# A helical minibinder against a DUF4142 protein

The target is a DUF4142 domain-containing protein from Mucilaginibacter, and the sequence used here may be just one domain of it.

Target: MHAMIDGDGLAFLRKAAESGIAEVEASNIAKSTSKNPRVVKFATMLAEQQANMSEDLKALQTRNMVSGNDTISLEKQQAIADLAKNTGVDFDRAYINMVVKDHEEAVKLFSSGADAKISSVKKFAKKYLPEIKSHLDTAKQISASLK

Starting binder: PPLSAETVLRILFILTQIALAILEYMKKNGIKDKKAIRAVKRLIKILDEISDIYEERYKEEQREKKRRNQ

A model of the two together, with the target as the first chain:
């Protein structure tokens, strides 16, 4: 059964957009900072995949007459600033740990969205959830290799 | 002049909200006309399918705008 956009659907769209912005910012820092080819390749892939999801997300927001918001929380802003203070292997560890935590949160968010009442939100979440899980698995593998 | 995909999506959104409201009204008021209920559900499905098409066109239009603003 299709449903009107509601508070849960609006919250999903805004949280997904915020998560995407934060991920792109962190990944761009990693691409310019890390000397580890595996980390750089992973960050590049995350940024490219997020651009695709952002395009779909903007269209989904427009379809549901929800305005976009380009801001991220002060907590996420501070986490990105703290990340940027690191160099060398310390940076790689901090970045990958951030990616693991952010993707664990994204799996929870998109799992909830995959059960949404709103058909267009459900379809979007179902489309991207497997990719988010795959990225989480890769991030955990890289994290283990950095120990 | 042809309507933008964004404008069409907004029209489709409004039509979908109306169809959903009709279905909700029928449910709350105990209307049991199975043919009418199926027709409204089919309309909602069609509107969703058309919205899927215009969502793709919207993305293409945004890519074109991005190219022109380079």
């Amino acid at each position: 059964m299709h449903a009107m956009i509601d508070g849960d659907g609006l919250a999903f769209l805004r949280k997904a957009a915020e998560s995407g912005i934060a991920e792109v910012e962190a990944s761009n820092i990693a691409k310019s900072t890390s000397k580890n080819p595996r980390v750089v390749k992973f960050a590049t892939m995350l940024a490219e995949q997020q651009a695709n999801m952002s395009e779909d997300l903007k269209a989904l927001q427009t379809r549901n007459m929800v305005s976009g918001n380009d801001t991220i929380s002060l907590e996420k802003q501070q986490a990105i600033a703290d990340l940027a203070k690191n160099t060398g292997v310390d940076f790689d560890r901090a970045y990958i740990n951030m990616v693991v935590k952010d993707h664990e949160e994204a799996v929870k968010l998109f799992s909830s969205g995959a059960d949404a009442k709103i058909s267009s939100v459900k379809k979007f979440a179902k489309k991207y959830l497997p990719e988010i899980k795959s990225h989480l698995d890769t991030a955990k593998q890289i994290s283990a290799s950095l120990k | 002049p042809p309507l933008s995909a964004e404008t069409v999506l907004r029209i489709l959104f409004i039509l979908t909200q109306i169809a959903l409201a009709i279905l909700e009204y029928m449910k709350k008021n105990g209307i049991k006309d199975k043919k009418a209920i199926r027709a409204v559900k089919r309309l909602i499905k069609i509107l969703d399918e058309i919205s899927d098409i215009y969502e793709e066109r919207y993305k293409e239009e945004q890519r074109e705008k991005k190219r022109r603003n380079q």

The site runs along a target helix from E55 to N64, and includes loop residues such as M4 and M65 and the helical K123. The 70-residue binder covers it with two helices. All structures and binding outcomes here are computed, and none has been measured. Each trial alters the working design, meaning the best one so far.

## Contacts along both helices

Do D52→E and Y58→E favour predicted binding or disfavour it? They disfavour it heavily. On the binder's second helix, D52 forms salt bridges with the target's R63 and K123, while Y58 rests against A59 and T62 and hydrogen-bonds to T62. The variant has no reliable placement. A longer acid may misalign the bridges, or losing the ring may be the trouble; this trial cannot separate them.

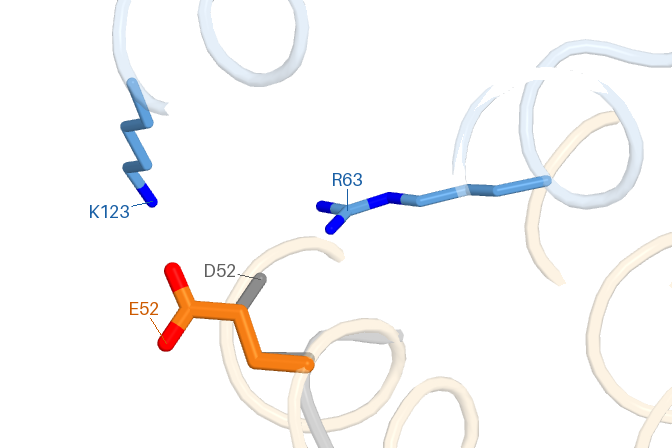
D52→E, overlaid on the earlier pose near the target's R63 and K123, with the old side chain gray, the new one orange and target residues blue. The close-ups each come from a single predicted structure, whose polar contacts are dashed; some don't hold up in repeat predictions, and the text doesn't count them.

Is the set L20→K, A21→G, R42→K and Q62→E an upgrade? No, it is predicted to be more of a sidegrade, and is not kept. Only L20, on the first helix, holds a steady contact beforehand, lying against the target's H2, A3 and M4. Lysine gives this up, which suggests the contact is dispensable.

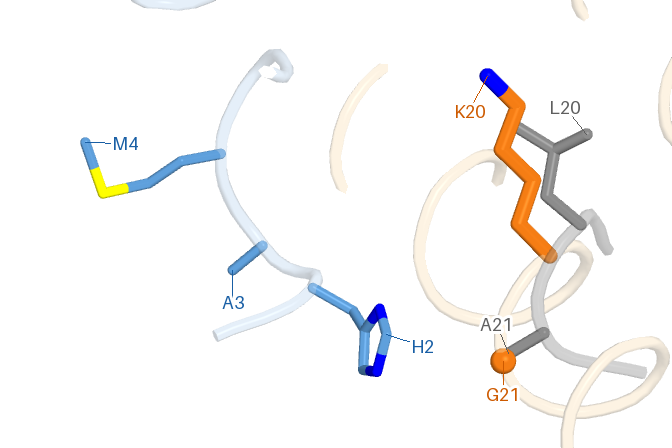
L20→K and A21→G beside the target's H2, A3 and M4.

Does the variant with E6→R and L9→I bind more tightly than the working design? No, predicted binding is weaker. On the first helix, isoleucine still meets the target's R63, but arginine only grazes T62, where glutamate sat snugly. The binder's R10 also leaves the target's M65. Together the replacements seem to loosen this helix.

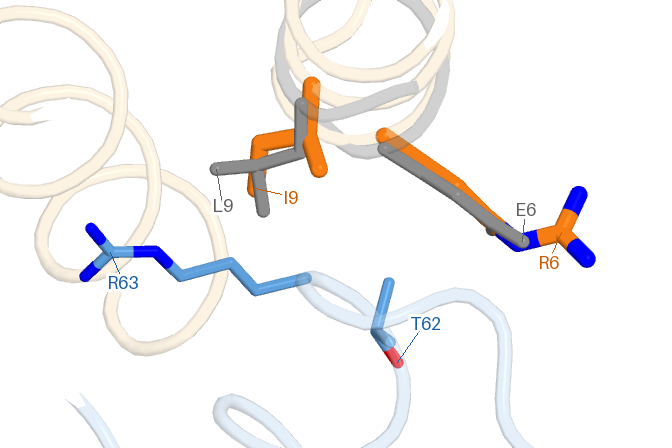
L9→I and E6→R with the target's T62 and R63.

Should we expect D52→P to keep, gain or lose binding? It is likely to lose a great deal, and no dependable pose emerges. Proline cannot pair with the target's R63 and K123, and it lacks the backbone NH that a helix needs. Either defect could be responsible.

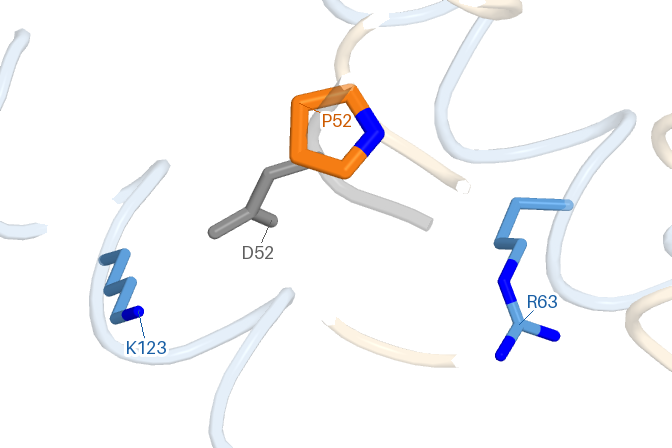
D52→P near the target's R63 and K123.

True or false: R10→Q with E56→A would boost affinity. True, predicted affinity goes up, and this becomes the working design. Glutamine lies against the target's M65 just as arginine did, and binder position 56 has no lasting contact either way. The contacts do not explain the gain.

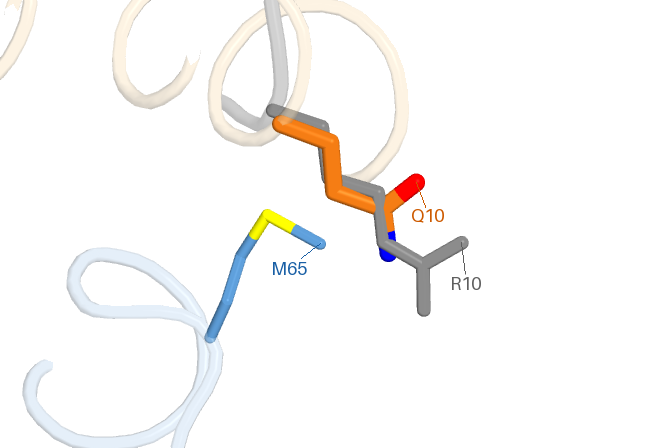
R10→Q beside the target's M65.

## The binder's face toward the target's A59 to M65

Say whether the binder replacement E55→F raises binding. It doesn't; predicted binding is flat, so the working design stands. This second-helix glutamate touches the target's A59 and forms a salt bridge with R63, whereas phenylalanine lies across A59, L60 and R63. The pose shifts, bringing the binder's I14 onto the target's M65 and its K66 into a salt bridge with the target's E55. Meanwhile the binder's L20 leaves the target's M4, and its S51 contact and D48 backbone hydrogen bond with the target's R63 disappear. Gains and losses apparently cancel.

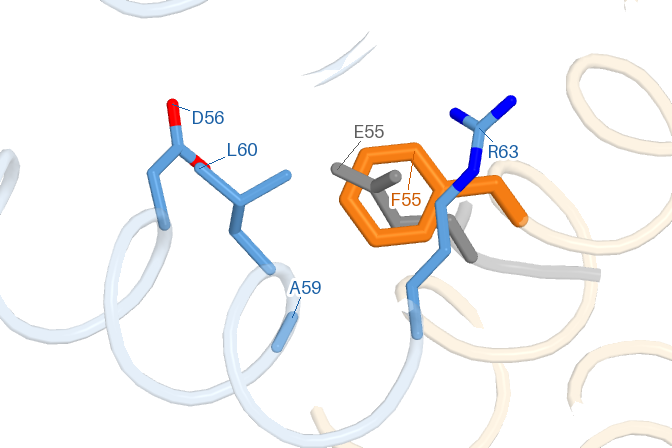
E55→F among the target's D56, A59, L60 and R63.

Does pairing V40→I with E55→F favour binding or disfavour it? Neither, the prediction suggests, and the pair is dropped. Binder position 40 stays off the target. The ring makes much the same exchange as before, and the binder's D48 also loses its salt bridge with the target's R63.

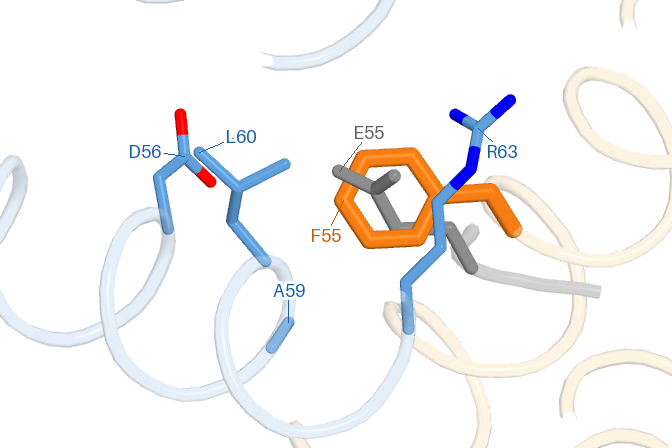
E55→F with the target's D56, A59, L60 and R63.

Are E6→D, Q17→K, E55→R and R63→G in the binder an upgrade? No, they are a severe predicted downgrade, with no trustworthy docking. All four alter contact residues: E6 meets the target's T62, Q17 meets its M4, and the binder's E55 and R63 pair with the target's R63 and E55 respectively. Arginine facing arginine is a plausible culprit, though only one of several.

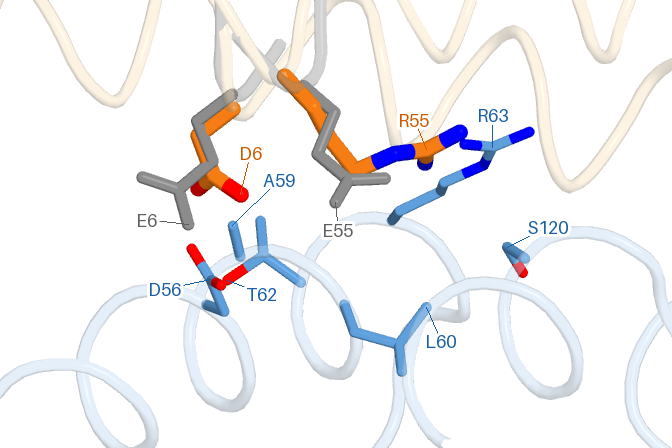
E55→R and E6→D, overlaid on the earlier pose, with the target's D56, A59, L60, T62, R63 and S120.

Does the binder hold on more tightly with F13→L and D52→P? No, modelled binding is far weaker and the placement is uncertain. F13, on the first helix, covers the target's M1, N64 and M65, and leucine offers less surface. But the proline is already very damaging alone, so we learn little about leucine.

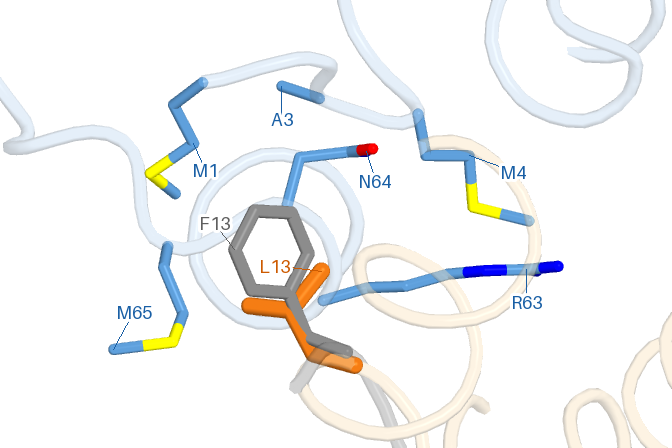
F13→L, overlaid on the earlier pose, with the target's M1, A3, M4, R63, N64 and M65.

## The two helices around the target's T62 and R63

Would you expect V8→I, L9→M, E49→I and E55→F together to keep, gain or lose binding? They are likely to gain it, and all four enter the working design. Binder positions 8 and 49 make no persistent contact. Flexible methionine reaches the target's T62 as well as R63, and the ring again covers A59, L60 and R63.

As the pose shifts, the binder's Q10 hydrogen-bonds to the target's T62 backbone, F13 reaches I5, and I14 reaches M65. The binder's L20, S51 and D48 lose the same contacts as with E55→F alone. Since the ring by itself changes predicted binding little, the gain seems to need at least one of its companions.

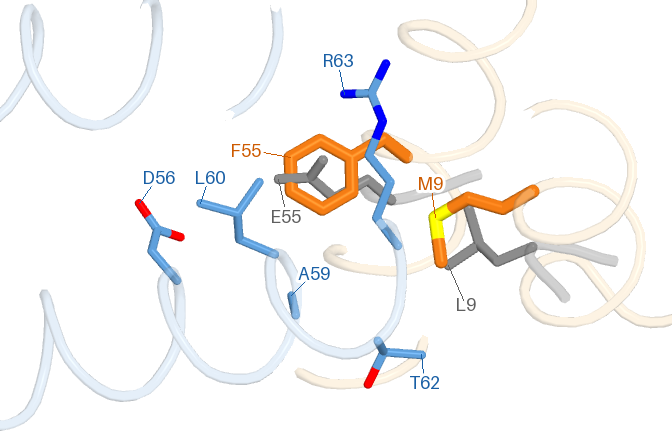
E55→F and L9→M against the target's D56, A59, L60, T62 and R63.

True or false: F13→R, I14→Y, D52→E and F55→D would boost affinity. False; predicted affinity falls steeply, and no convincing complex forms. Charges replace both rings, including F13 against the target's M4, I5, N64 and M65. A bulkier residue replaces I14 beside the target's M65, and the bridging acid grows longer. Burying charge on largely nonpolar surface is probably costly, but no single replacement can be blamed.

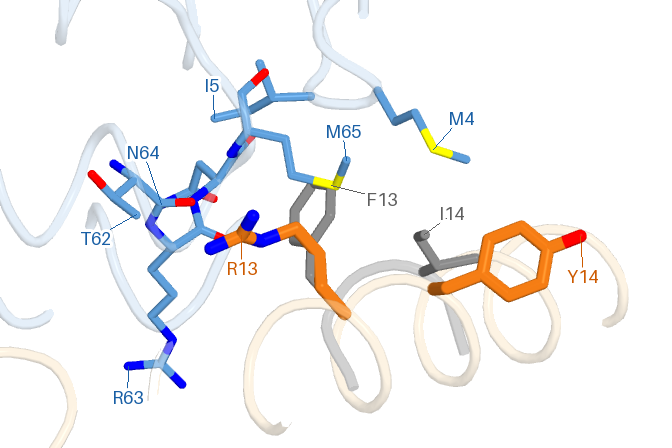
F13→R and I14→Y, overlaid on the earlier pose, with the target's M4, I5, T62, R63, N64 and M65.

Say whether F55→D with K59→L raises binding. It doesn't; it lowers predicted binding sharply and leaves the pose unresolved. The binder's K59 touches the target's A59 and pairs with D56, although it also lies near the like-charged K127. Leucine forfeits that pairing, while short, charged aspartate is unlikely to cover what the ring did.

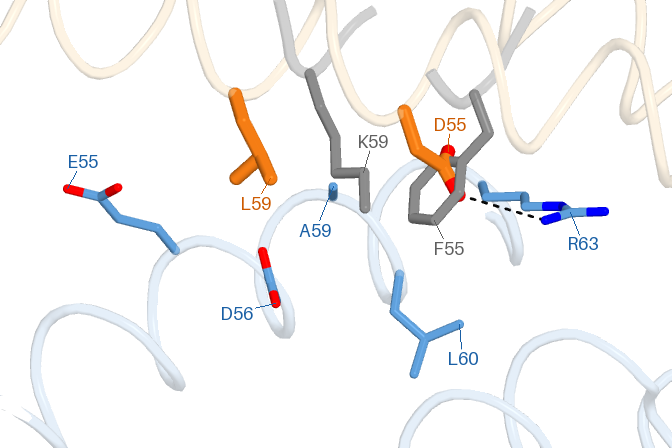
K59→L and F55→D near the target's E55, D56, A59, L60 and R63.

Do P1→N, F55→E, R57→E and E60→K favour binding or disfavour it? They disfavour it in the prediction. Of these binder positions, only 55 steadily touches the target. Glutamate recovers its salt bridge with the target's R63 but leaves L60, and hydrogen bonds from the binder's D48 and Y58 return. On the first helix, however, Q10 loses its bond to the target's T62, F13 leaves M4, and I14 leaves M65. Those losses may outweigh the restored polar contacts.

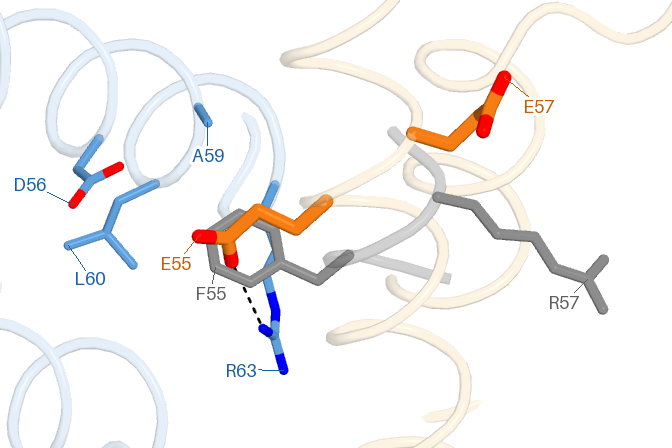
F55→E and R57→E with the target's D56, A59, L60 and R63.

## The rim and the centre of the site

Is L20→N an upgrade? Yes, a predicted upgrade, and it is carried forward. In the current pose neither leucine nor asparagine stays in touch with the target. One helical turn away, though, the binder's Q17 gains a hydrogen bond to the target's M4 backbone, so the benefit is probably indirect.

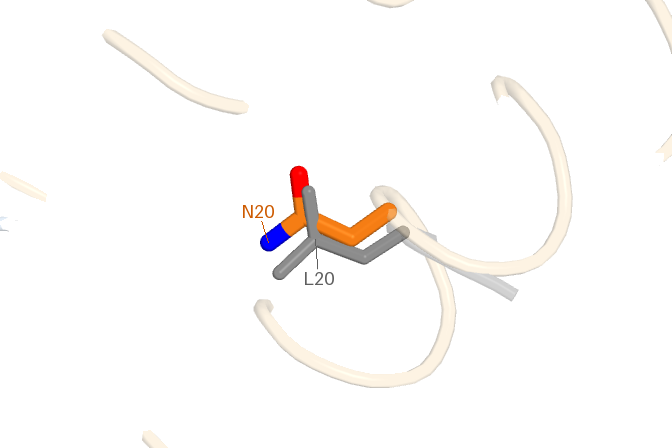
L20→N, with no target residue close enough to be drawn.

Does the variant with M9→L and F55→Q bind more tightly? No, computed binding is much weaker. Leucine keeps the target's R63 but loses T62, and glutamine touches A59 and hydrogen-bonds to R63 but leaves L60. The binder's T16 picks up the target's A3, and D48 and S51 regain contacts with R63. Yet the binder's Q10 and Q17 lose their hydrogen bonds to the target backbone, and I14 comes away from M65, suggesting a less well seated first helix.

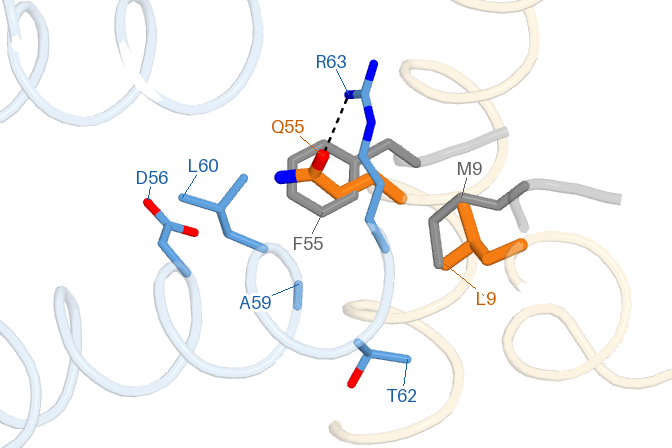
F55→Q and M9→L with the target's D56, A59, L60, T62 and R63.

Is the pair M9→L and F55→E expected to keep, gain or lose binding? It is likely to lose it, though less drastically than the glutamine version. The same first-helix contacts disappear. These two variants differ only at binder position 55, so glutamate's salt bridge with the target's R63, perhaps helped by the binder's Y58 hydrogen-bonding to T62 again, plausibly softens the loss.

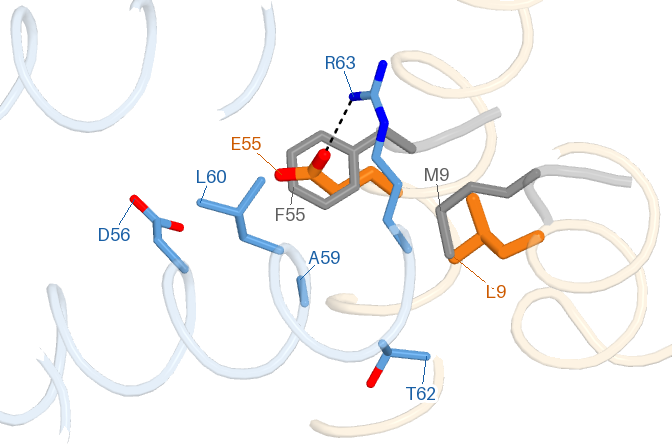
F55→E and M9→L with the target's D56, A59, L60, T62 and R63.

## What this target wants

The best design overall is the one completed by L20→N, which also carries V8→I, L9→M, R10→Q, E49→I, E55→F and E56→A. Its modelled interface is confident, and its predicted binding is far better than the starting binder's.

Final binder: PPLSAETIMQILFILTQIANAILEYMKKNGIKDKKAIRAVKRLIKILDIISDIYFARYKEEQREKKRRNQ

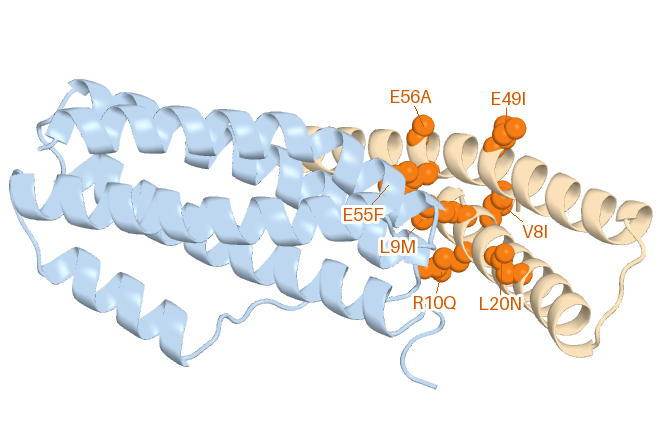
The whole final complex, with the target pale blue, the binder pale orange and side chains that differ from the start as orange spheres.

On the binder's first helix, the predictions favour nonpolar side chains flanked by hydrogen bonders. M9 lies against the target's T62 and R63, F13 and I14 cover its M4 and M65, and Q10 and Q17 bond to its backbone. At binder position 20, polar asparagine is preferred to leucine.

On the second helix, they favour rings at 55 and 58, over the target's A59, L60, T62 and R63, although F55 brings a gain only alongside other replacements. Complementary charges surround these rings. The binder's D52 pairs with the target's R63 and K123, D48 with K123 (while hydrogen-bonding to S119), K59 with D56, and K66 with E55.

The clearest thing to avoid is proline at binder position 52. Glutamate there, charges in place of F13 or Y58, and aspartate, arginine or glutamine at 55 also appear only in variants predicted to bind far worse, though none of these is tested alone.